Interface mutations in a minibinder against a clostridial S9 peptidase domain protein

The starting design is a helical minibinder of 73 residues that rests mainly through its first two helices on the target, a peptidase S9 prolyl oligopeptidase catalytic domain-containing protein from Clostridia. All structures here are computer models, and all effects on binding are predicted from them rather than measured.

Target sequence: MTMEKIMNAENLRRFAYVNDEIVKKPIKGIVIFFVGLGGCSMYDKSNEMGEFYADKGILFVIPYHNPWAWMNKQTVDFTDEILDVLFEKHDLSEGTPIVSSGGSMGGLSALVYTAYAKRTPSSCVANCPVCDLPYHYTERPDLPRTLYTAFASYEGNFEDALRSASPYHLVDKLPKETEYTIFHCEKDEAVNIDKHSNRLTAKMKEAGFNITYYTVPDRGHCDLGEIYDPMYDEKTVEGATRS

Starting binder sequence: MRRFRTLEELMEFGGELLEENIDADPEVARAVRAFLADIQRQYIRSLAKPEDYFEIMDDLNAELKQLLEDARR

Modelled complex:
Amino acid sequence: MTMEKIMNAENLRRFAYVNDEIVKKPIKGIVIFFVGLGGCSMYDKSNEMGEFYADKGILFVIPYHNPWAWMNKQTVDFTDEILDVLFEKHDLSEGTPIVSSGGSMGGLSALVYTAYAKRTPSSCVANCPVCDLPYHYTERPDLPRTLYTAFASYEGNFEDALRSASPYHLVDKLPKETEYTIFHCEKDEAVNIDKHSNRLTAKMKEAGFNITYYTVPDRGHCDLGEIYDPMYDEKTVEGATRS
Amino acid sequence: MRRFRTLEELMEFGGELLEENIDADPEVARAVRAFLADIQRQYIRSLAKPEDYFEIMDDLNAELKQLLEDARR
């Protein structure tokens, strides 16, 4: 059964931060930023990244999904609806580039959304992403309850549910036409680099994906620093302004 | 029974309850999964109509109370 559409141009800001009131025209592309686990900022009109992207003609979108979403089916559908509204509201051309982005759970979300999106992102930029969700289930004691919550509606066994949102297990579904950029901090104690991005990127490179991988020395979870933070931003801008 | 004030609190409690029962009591686990699925639907509804939030919370707390009473039978 198809969920009834609940979003429109007038109520969109109830479901996402969007910088469309300040974006410079013509709109060149879209950057979606998926928040990490437990993210709950809503209706925040103040957003420095929104201003940064607006100055470049880029729509910047932060979906207000469930705090423990893990890019489950509800969240994929939720994000698709946000983009449907934006494409209609701003009369965006079919070829408008979309960048999926985020860190931690949001990095998983960027990768997983790219696999399932109605409109395939042309670029995916992830910071210290969770890549192996079955492994992550065991990585910290607080994670199982978030995952049971996210996949409560999944038909089938729980291992299959975790694999359905696990970038490492979704490589066969990830689009090869998408440009991927992954950053991972070497001292990451929350999302182990060896178990996550090292394994995923090796698998993707072997399979012939367009992927660039930066390992960030001497830094912890999602802390890219003075050298790599600008590189992350540059990749999202390049992806969203590509003609 | 404890009454929860936010959808996040309900999600956290429901997730813990599912984790405790998923192997130990499959019938309770099934009921908790249905409850968690409802919470996730109500989360989206609460964004659409924030003025309904307290009614949503009242309804979900009543649903949880009934679930827990049924589980103790």

On binder helix 1, Met11 lies against target Pro67, Trp68 and Thr149, Glu12 and Glu16 pair with target Arg145, and Leu18, Glu19 and Ile22 cover target Tyr148. Helix 2 supplies hydrogen bonds through Arg33, Gln40 and Tyr43, while its Ile44, Leu47 and Ala48 meet a hydrophobic patch formed by target Phe15 and Phe78. Each trial mutates the parent, meaning the best binder so far, and is compared with it.

Trial 1 is p.Gln40Pro + p.Leu47Phe. Gln40 hydrogen-bonds with target Asn72, Gln74 and Thr149, and Leu47 touches target Phe15 and Phe78. The modelled interface deteriorates sharply. Pro40 loses all three bonds, Phe47 leaves target Phe78 for Met42 and Tyr64, and binder Tyr43 loses its hydrogen bonds too. Proline may distort helix 2, and the larger ring may displace its neighbours.

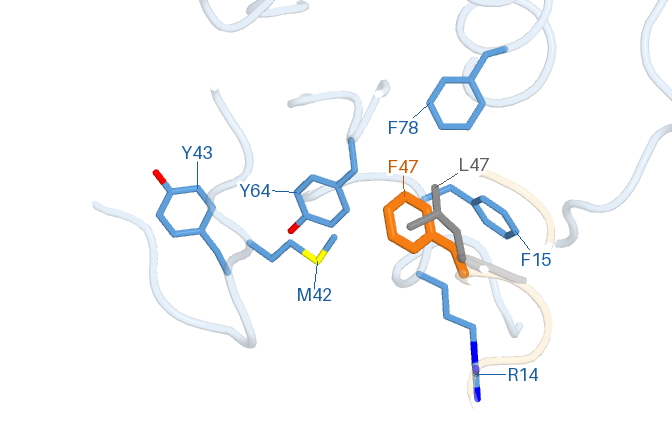
The p.Leu47Phe site, with the old side chain gray, the new one orange and target residues, including Phe15, Met42 and Phe78, blue. Only one of the repeated predictions is pictured each time, with dashes for its possible hydrogen bonds; the description keeps to bonds found in a majority of the models.

Trial 2, p.Gly15Glu + p.Leu47His, changes the same leucine and a glycine that grazes target Arg145 and Thr149. It is predicted to weaken binding greatly. Glu15 bonds to target Thr149, but binder Met11 loses its own bond there and Glu12 its salt bridge. His47 bonds to the target Tyr64 backbone and leaves Phe78. The new polar contacts seem to come at the expense of better ones.

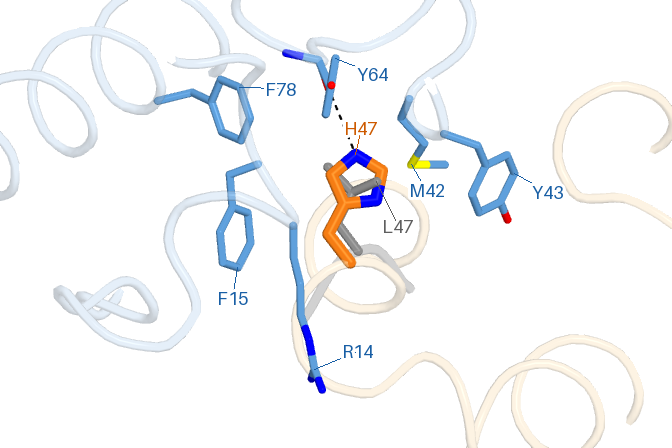
p.Leu47His beside target Arg14, Phe15, Met42 and Tyr64.

Trial 3 is p.Glu12Thr + p.Tyr43Trp. Glu12 contacts target Trp68 and Arg145, while Tyr43 lies along target His65 to Pro67 and bonds to the Tyr64 and His65 backbone. Predicted binding is about unchanged, and the parent stays. Thr12 gives up the salt bridge, and Trp43 keeps the packing and one bond. This suggests that the bridge is dispensable and that another aromatic hydrogen-bond donor can replace tyrosine.

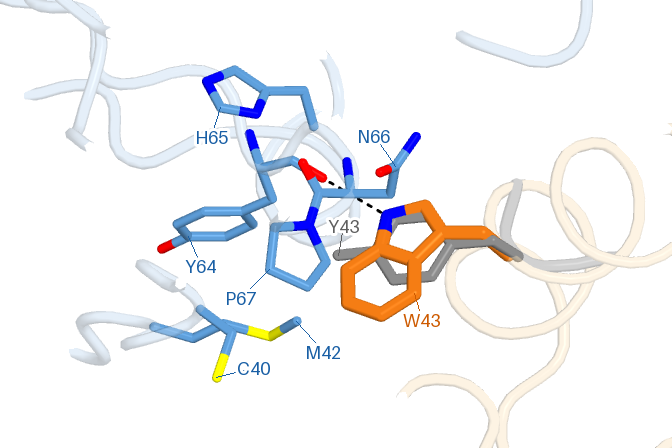
p.Tyr43Trp along target Tyr64 to Pro67.

In trial 4, p.Arg33Leu + p.Ala48Val replaces an arginine bonded to the backbone of target Ala152 and Tyr154 and an alanine touching target Phe15. The modelled interaction gets much weaker. Leu33 only rests on target Ala152, while Val48 adds contacts with target Ile6 and Arg14. Leucine's inability to bond to backbone carbonyls through its side chain is a plausible cause, although valine may contribute.

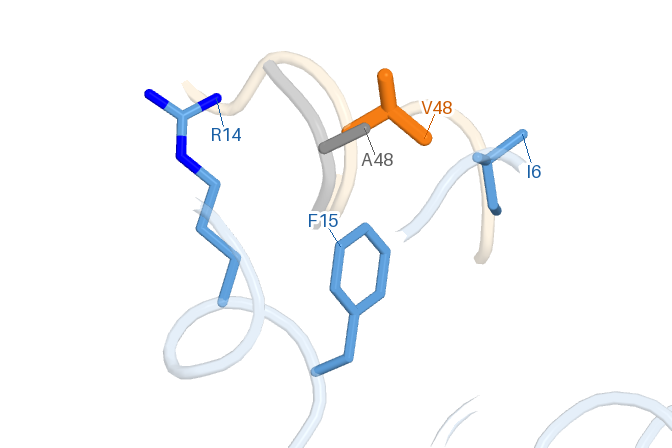
p.Ala48Val near target Ile6, Arg14 and Phe15.

Trial 5 is p.Ile44Val + p.Pro50Ile. Ile44 sits against target Gln74 and Phe78, and Pro50, in helix 3, against target Arg14. The pair is expected to hurt considerably. Val44 trades target Gln74 for Ile6, Ile50 scarcely reaches target Arg14, and binder Gln40 loses its bond to target Gln74. A shorter side chain and the loss of a rigid proline may reseat helix 2.

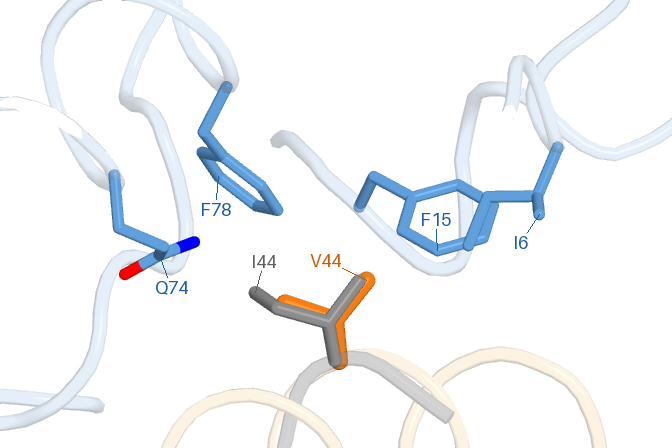
p.Ile44Val among target Ile6, Phe15, Gln74 and Phe78.

Trial 6, p.Tyr43Arg + p.Leu47Thr, alters the ring on the target's Tyr64 to Pro67 loop and the leucine on its phenylalanine patch. It is predicted to diminish binding markedly. Arg43 bonds to target Tyr64 and Asn66 but no longer covers His65 or Pro67, and Thr47 loses target Phe78. Hydrogen bonds apparently do not replace the lost nonpolar packing.

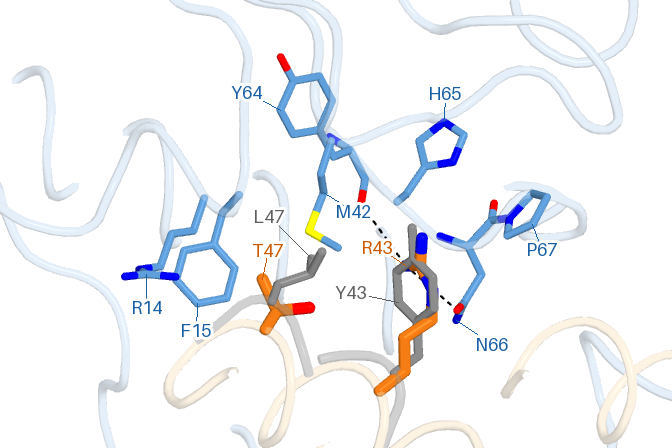
p.Tyr43Arg + p.Leu47Thr with target Phe15, Tyr64 and Asn66.

Trial 7 is p.Gly15Asp + p.Ala37Tyr. Both original residues make only glancing contact, Gly15 with target Arg145 and Thr149, and Ala37 with target Ala152 and Ser153. The modelled interface deteriorates severely. Asp15 bonds to the target helix around Thr146 and Tyr37 meets target Ser153, yet binder Glu12 loses its salt bridge and Arg33 one hydrogen bond. Burying a carboxylate may cost more than its bonds return.

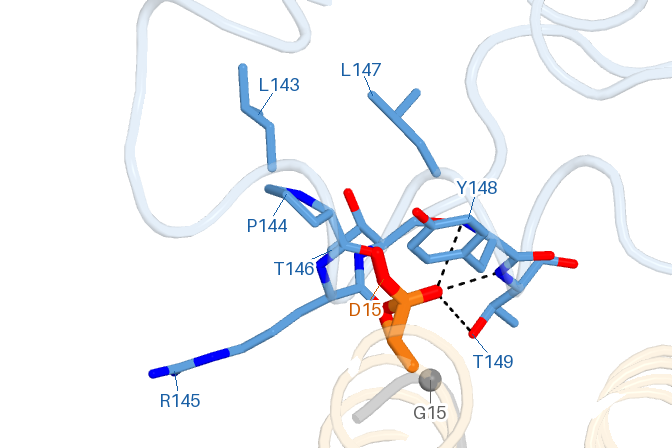
p.Gly15Asp against target Arg145, Thr146, Tyr148 and Thr149.

In trial 8, p.Met11Trp + p.Tyr43Gln changes two residues touching target Pro67, of which Met11 also reaches target Trp68 and Thr149. Predicted binding becomes far weaker. Trp11 keeps the methionine's contacts and adds target Asn66, whereas Gln43 hardly meets the loop, and binder Ile44 leaves target Phe78. The missing tyrosine ring is a likely cause, though the bulky tryptophan cannot be excluded.

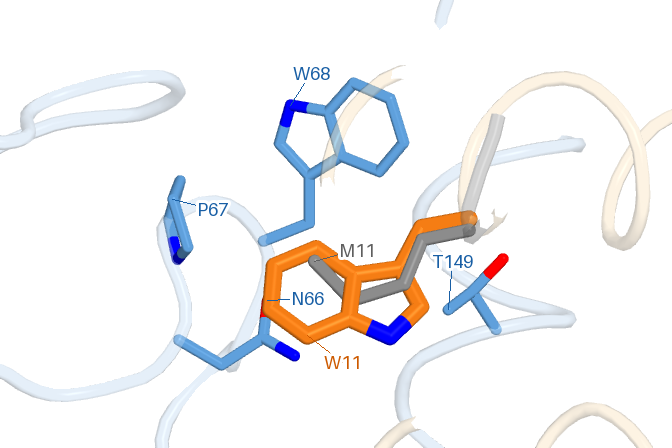
p.Met11Trp with target Asn66, Pro67, Trp68 and Thr149.

Trial 9 is p.Gln40Leu + p.Tyr43Lys, at residues that together hydrogen-bond with target Tyr64, His65, Asn72, Gln74 and Thr149. It is expected to hurt greatly. The variant cannot be placed reliably on the target, so its contacts are unknown. Removing two neighbouring anchors may leave helix 2 without a defined seat.

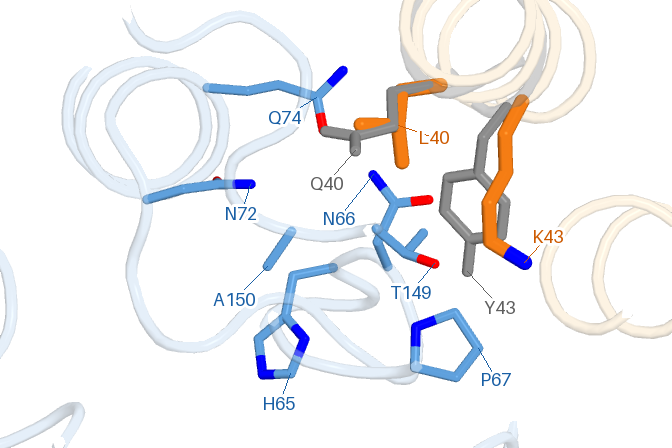
p.Gln40Leu + p.Tyr43Lys overlaid on the parent's pose, near target Asn66, Gln74 and Thr149.

Trial 10, p.Leu47Phe + p.Ala48Glu, replaces two residues resting on target Phe15. The modelled interaction gets substantially weaker. Glu48 gains target Ile6 and Arg14, but Phe47 exchanges target Phe78 for Met42, and binder Tyr43 loses both hydrogen bonds. The same losses occur in trial 1, suggesting that phenylalanine here disturbs the tyrosine one turn away.

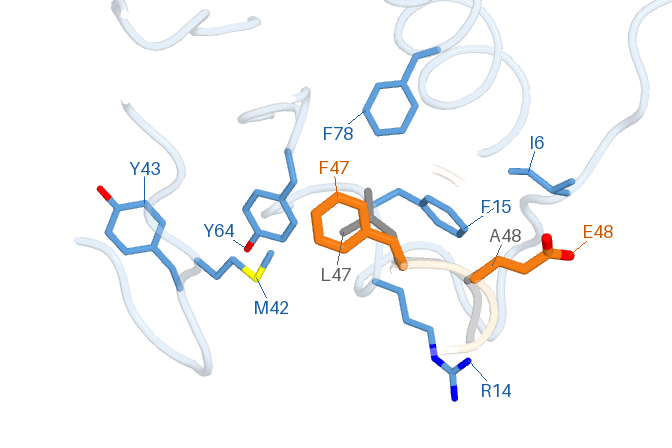
p.Leu47Phe + p.Ala48Glu with target Ile6, Phe15, Met42 and Phe78.

Trial 11 is p.Glu16Ser + p.Arg41Asp. Glu16 forms a salt bridge with target Arg145, and Arg41 just brushes target Gln74. The pair is predicted to strengthen binding and becomes the parent. Neither new residue makes much contact and the bridge is gone, so the contacts do not explain the gain.

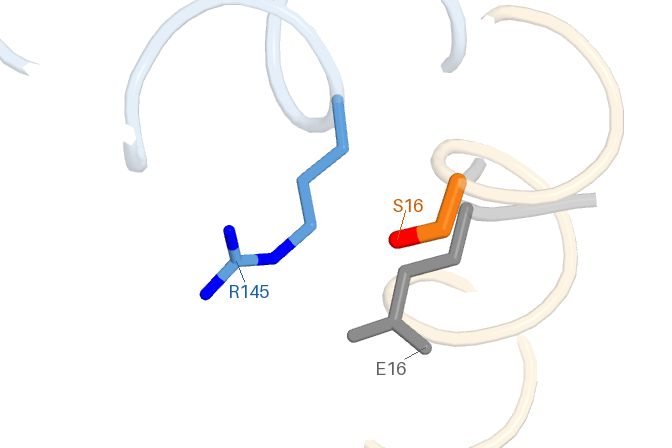
p.Glu16Ser beside target Arg145.

Trial 12 is p.Glu12Leu + p.Gln40Asn. Glu12 touches target Trp68 and pairs with Arg145, while Gln40 bonds with target Asn72, Gln74 and Thr149. The modelled interface improves, and both mutations are carried forward. Leu12 lies against target Trp68, Arg145 and Thr146, Asn40 keeps the bonds to target Gln74 and Thr149, and the binder Glu8 backbone gains one to target Trp68. Nonpolar packing beside the tryptophan may suit better than a charge pair, but either mutation could be responsible.

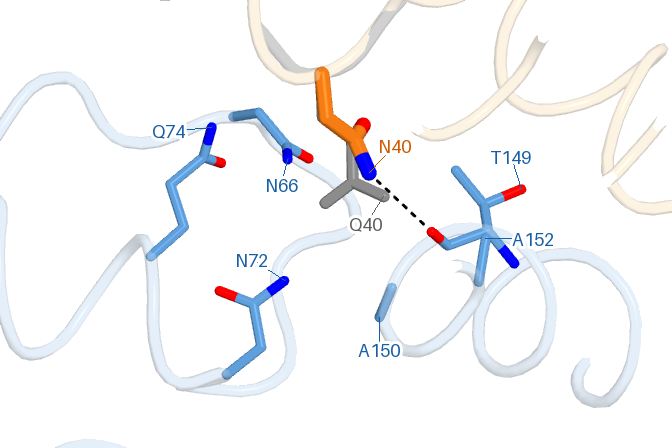
p.Gln40Asn among target Asn72, Gln74 and Thr149.

In trial 13, p.Phe4Gln + p.Glu19Val changes a loop residue with no lasting target contact and a glutamate now lying on target Pro144 and Tyr148. The modelled interaction stays about level, and the parent is retained. Gln4 remains unengaged, while Val19 keeps both partners and adds target Arg145. Position 19 probably contributes packing more than charge.

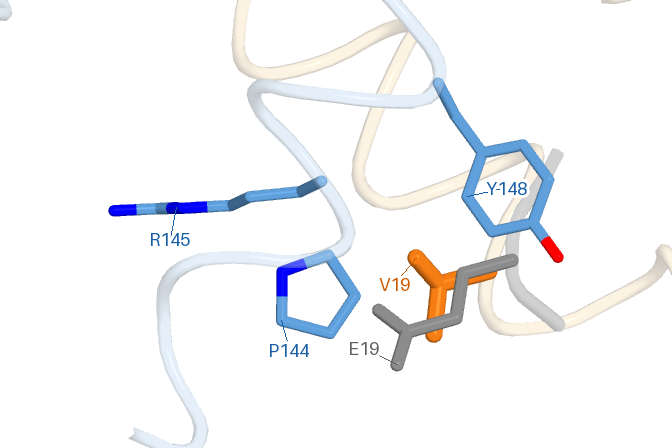
p.Glu19Val against target Pro144, Arg145 and Tyr148.

Trial 14, p.Gly15Phe + p.Glu19Gln, alters that glutamate and the glycine skimming target Arg145, Tyr148 and Thr149. It is predicted to diminish binding sharply. Phe15 contacts target Trp68, Arg145, Thr146 and Thr149, but Gln19 leaves target Pro144 and Tyr148, and binder Met11 no longer packs against target Thr149. The ring may wedge helix 1 out of position.

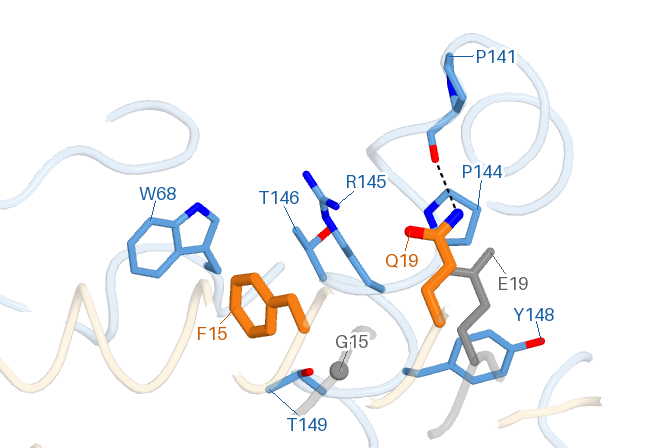
p.Gly15Phe + p.Glu19Gln with target Trp68, Arg145, Tyr148 and Thr149.

Trial 15 is p.Glu8Gly + p.Asp41Thr. Glu8 touches target Cys40 and Pro67 and bonds through its backbone to Trp68, while Asp41 grazes target Gln74. Predicted binding hardly moves, so neither mutation is kept. Gly8 loses the packing but holds the bond, which needs no side chain, and Thr41 stays peripheral. Neither side chain appears essential.

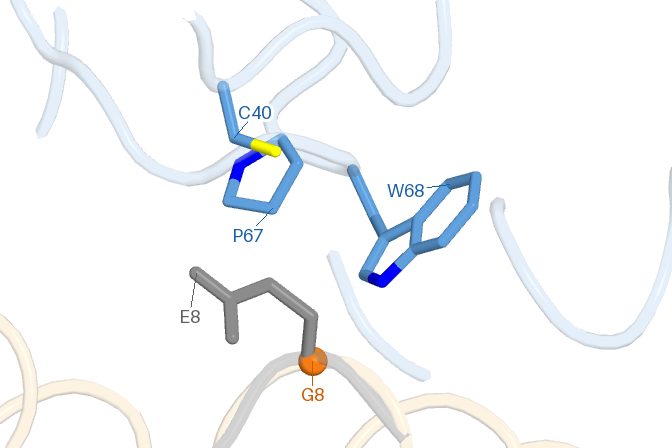
p.Glu8Gly near target Cys40, Pro67 and Trp68.

Trial 16 is p.Met11Phe + p.Leu47Val. Met11 now sits against target Asn66, Trp68 and Thr149, and Leu47 spans target Phe15 and Phe78. The pair is expected to hurt badly. Phe11 keeps the same partners, but binder Glu8 loses its hold on target Pro67 and Trp68, and Val47 misses target Phe78. Valine is probably too short, and the ring may also shift helix 1.

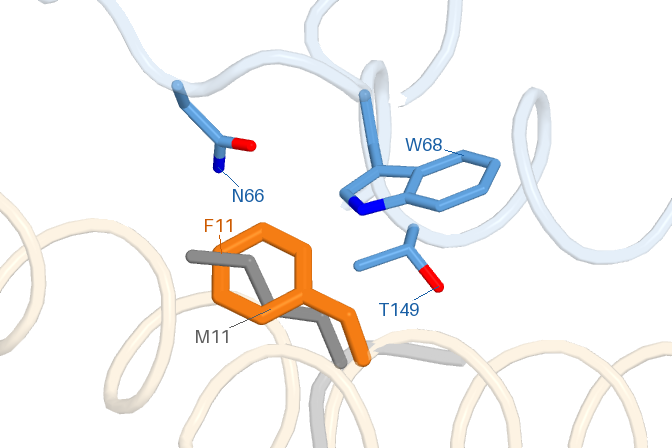
p.Met11Phe with target Asn66, Trp68 and Thr149.

In trial 17, p.Gly15His + p.Asn40Ser replaces the glycine facing the target's Arg145 helix and the asparagine bonded to target Gln74 and Thr149. The modelled interface deteriorates greatly. His15 bonds to target Arg145 and Thr149, while binder Leu12 loses target Arg145 and Ser40 lacks the bond to the target Thr149 backbone. Every replacement of Gly15 adds contacts yet accompanies a large loss, which suggests crowding, although none is tested alone.

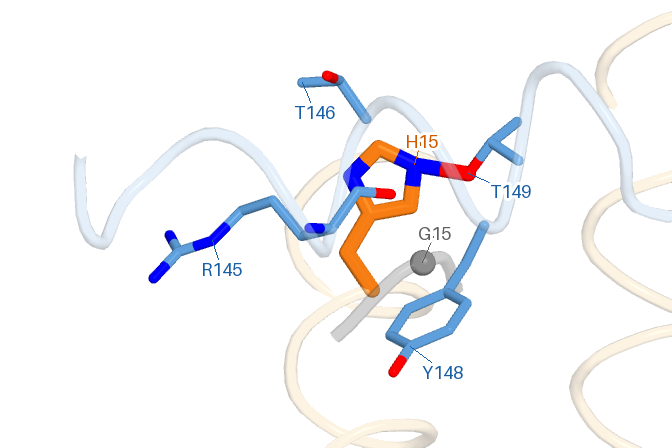
p.Gly15His against target Arg145, Thr146, Tyr148 and Thr149.

Trial 18, p.Tyr43Thr + p.Leu47Met, changes the tyrosine on target Tyr64 to Pro67 and the leucine on target Phe15 and Phe78. It is predicted to weaken binding. Met47 keeps both phenylalanines, but Thr43 has no stable contact, and binder Met11, Leu36 and Asn40 each lose an interaction with target Thr149. Loss of the aromatic anchor seems the likelier cause.

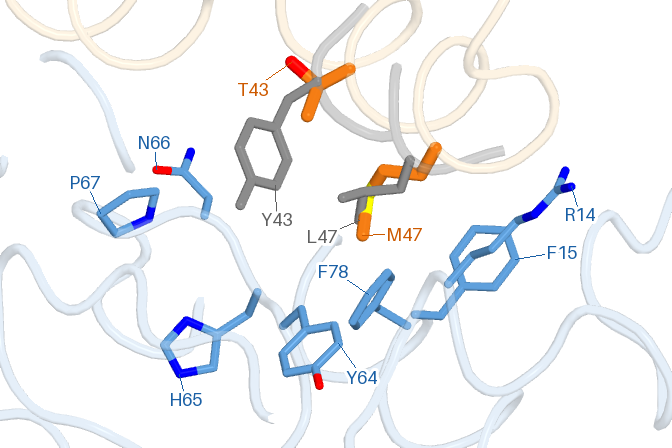
p.Tyr43Thr + p.Leu47Met with target Phe15, His65, Pro67 and Phe78.

The best design overall comes from trial 12 and carries p.Glu12Leu + p.Glu16Ser + p.Gln40Asn + p.Arg41Asp. Its interface is modelled with confidence, and it is predicted to bind far better than the starting design.

Final binder sequence: MRRFRTLEELMLFGGSLLEENIDADPEVARAVRAFLADINDQYIRSLAKPEDYFEIMDDLNAELKQLLEDARR

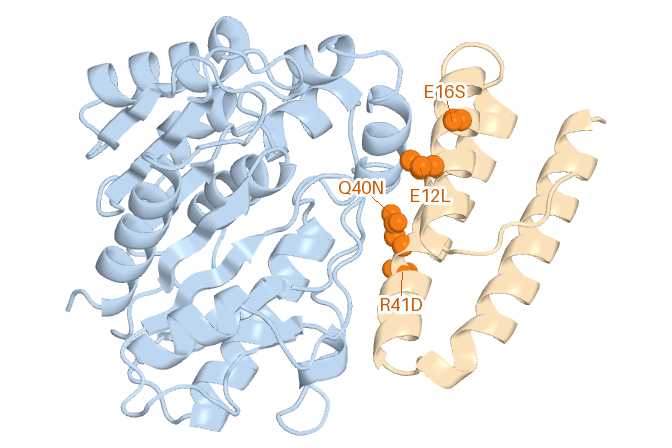
The final complex, with the target pale blue, the binder pale orange and side chains that differ from the start as orange spheres.

Because all mutations come in pairs, preferences at single positions are inferences. On binder helix 1, the predictions favor methionine at 11 and leucine at 12 against target Trp68, glycine at 15 where the helices approach closely, and packing from 18, 19 and 22 on target Tyr148. Salt bridges to target Arg145 appear unnecessary, and binder positions 4, 8, 19 and 41 tolerate the changes tried.

On binder helix 2, the predictions favor arginine at 33 and an amide side chain at 40 to bond to the target backbone, and an aromatic hydrogen-bond donor at 43 along target Tyr64 to Pro67. They also favor keeping binder Ile44, Leu47 and Ala48 on the phenylalanine patch, with Pro50 just beyond. They argue against bulky or charged residues at 15, proline at 40, nonaromatic residues at 43, and anything at 47 that gives up target Phe78, even when it gains contacts elsewhere.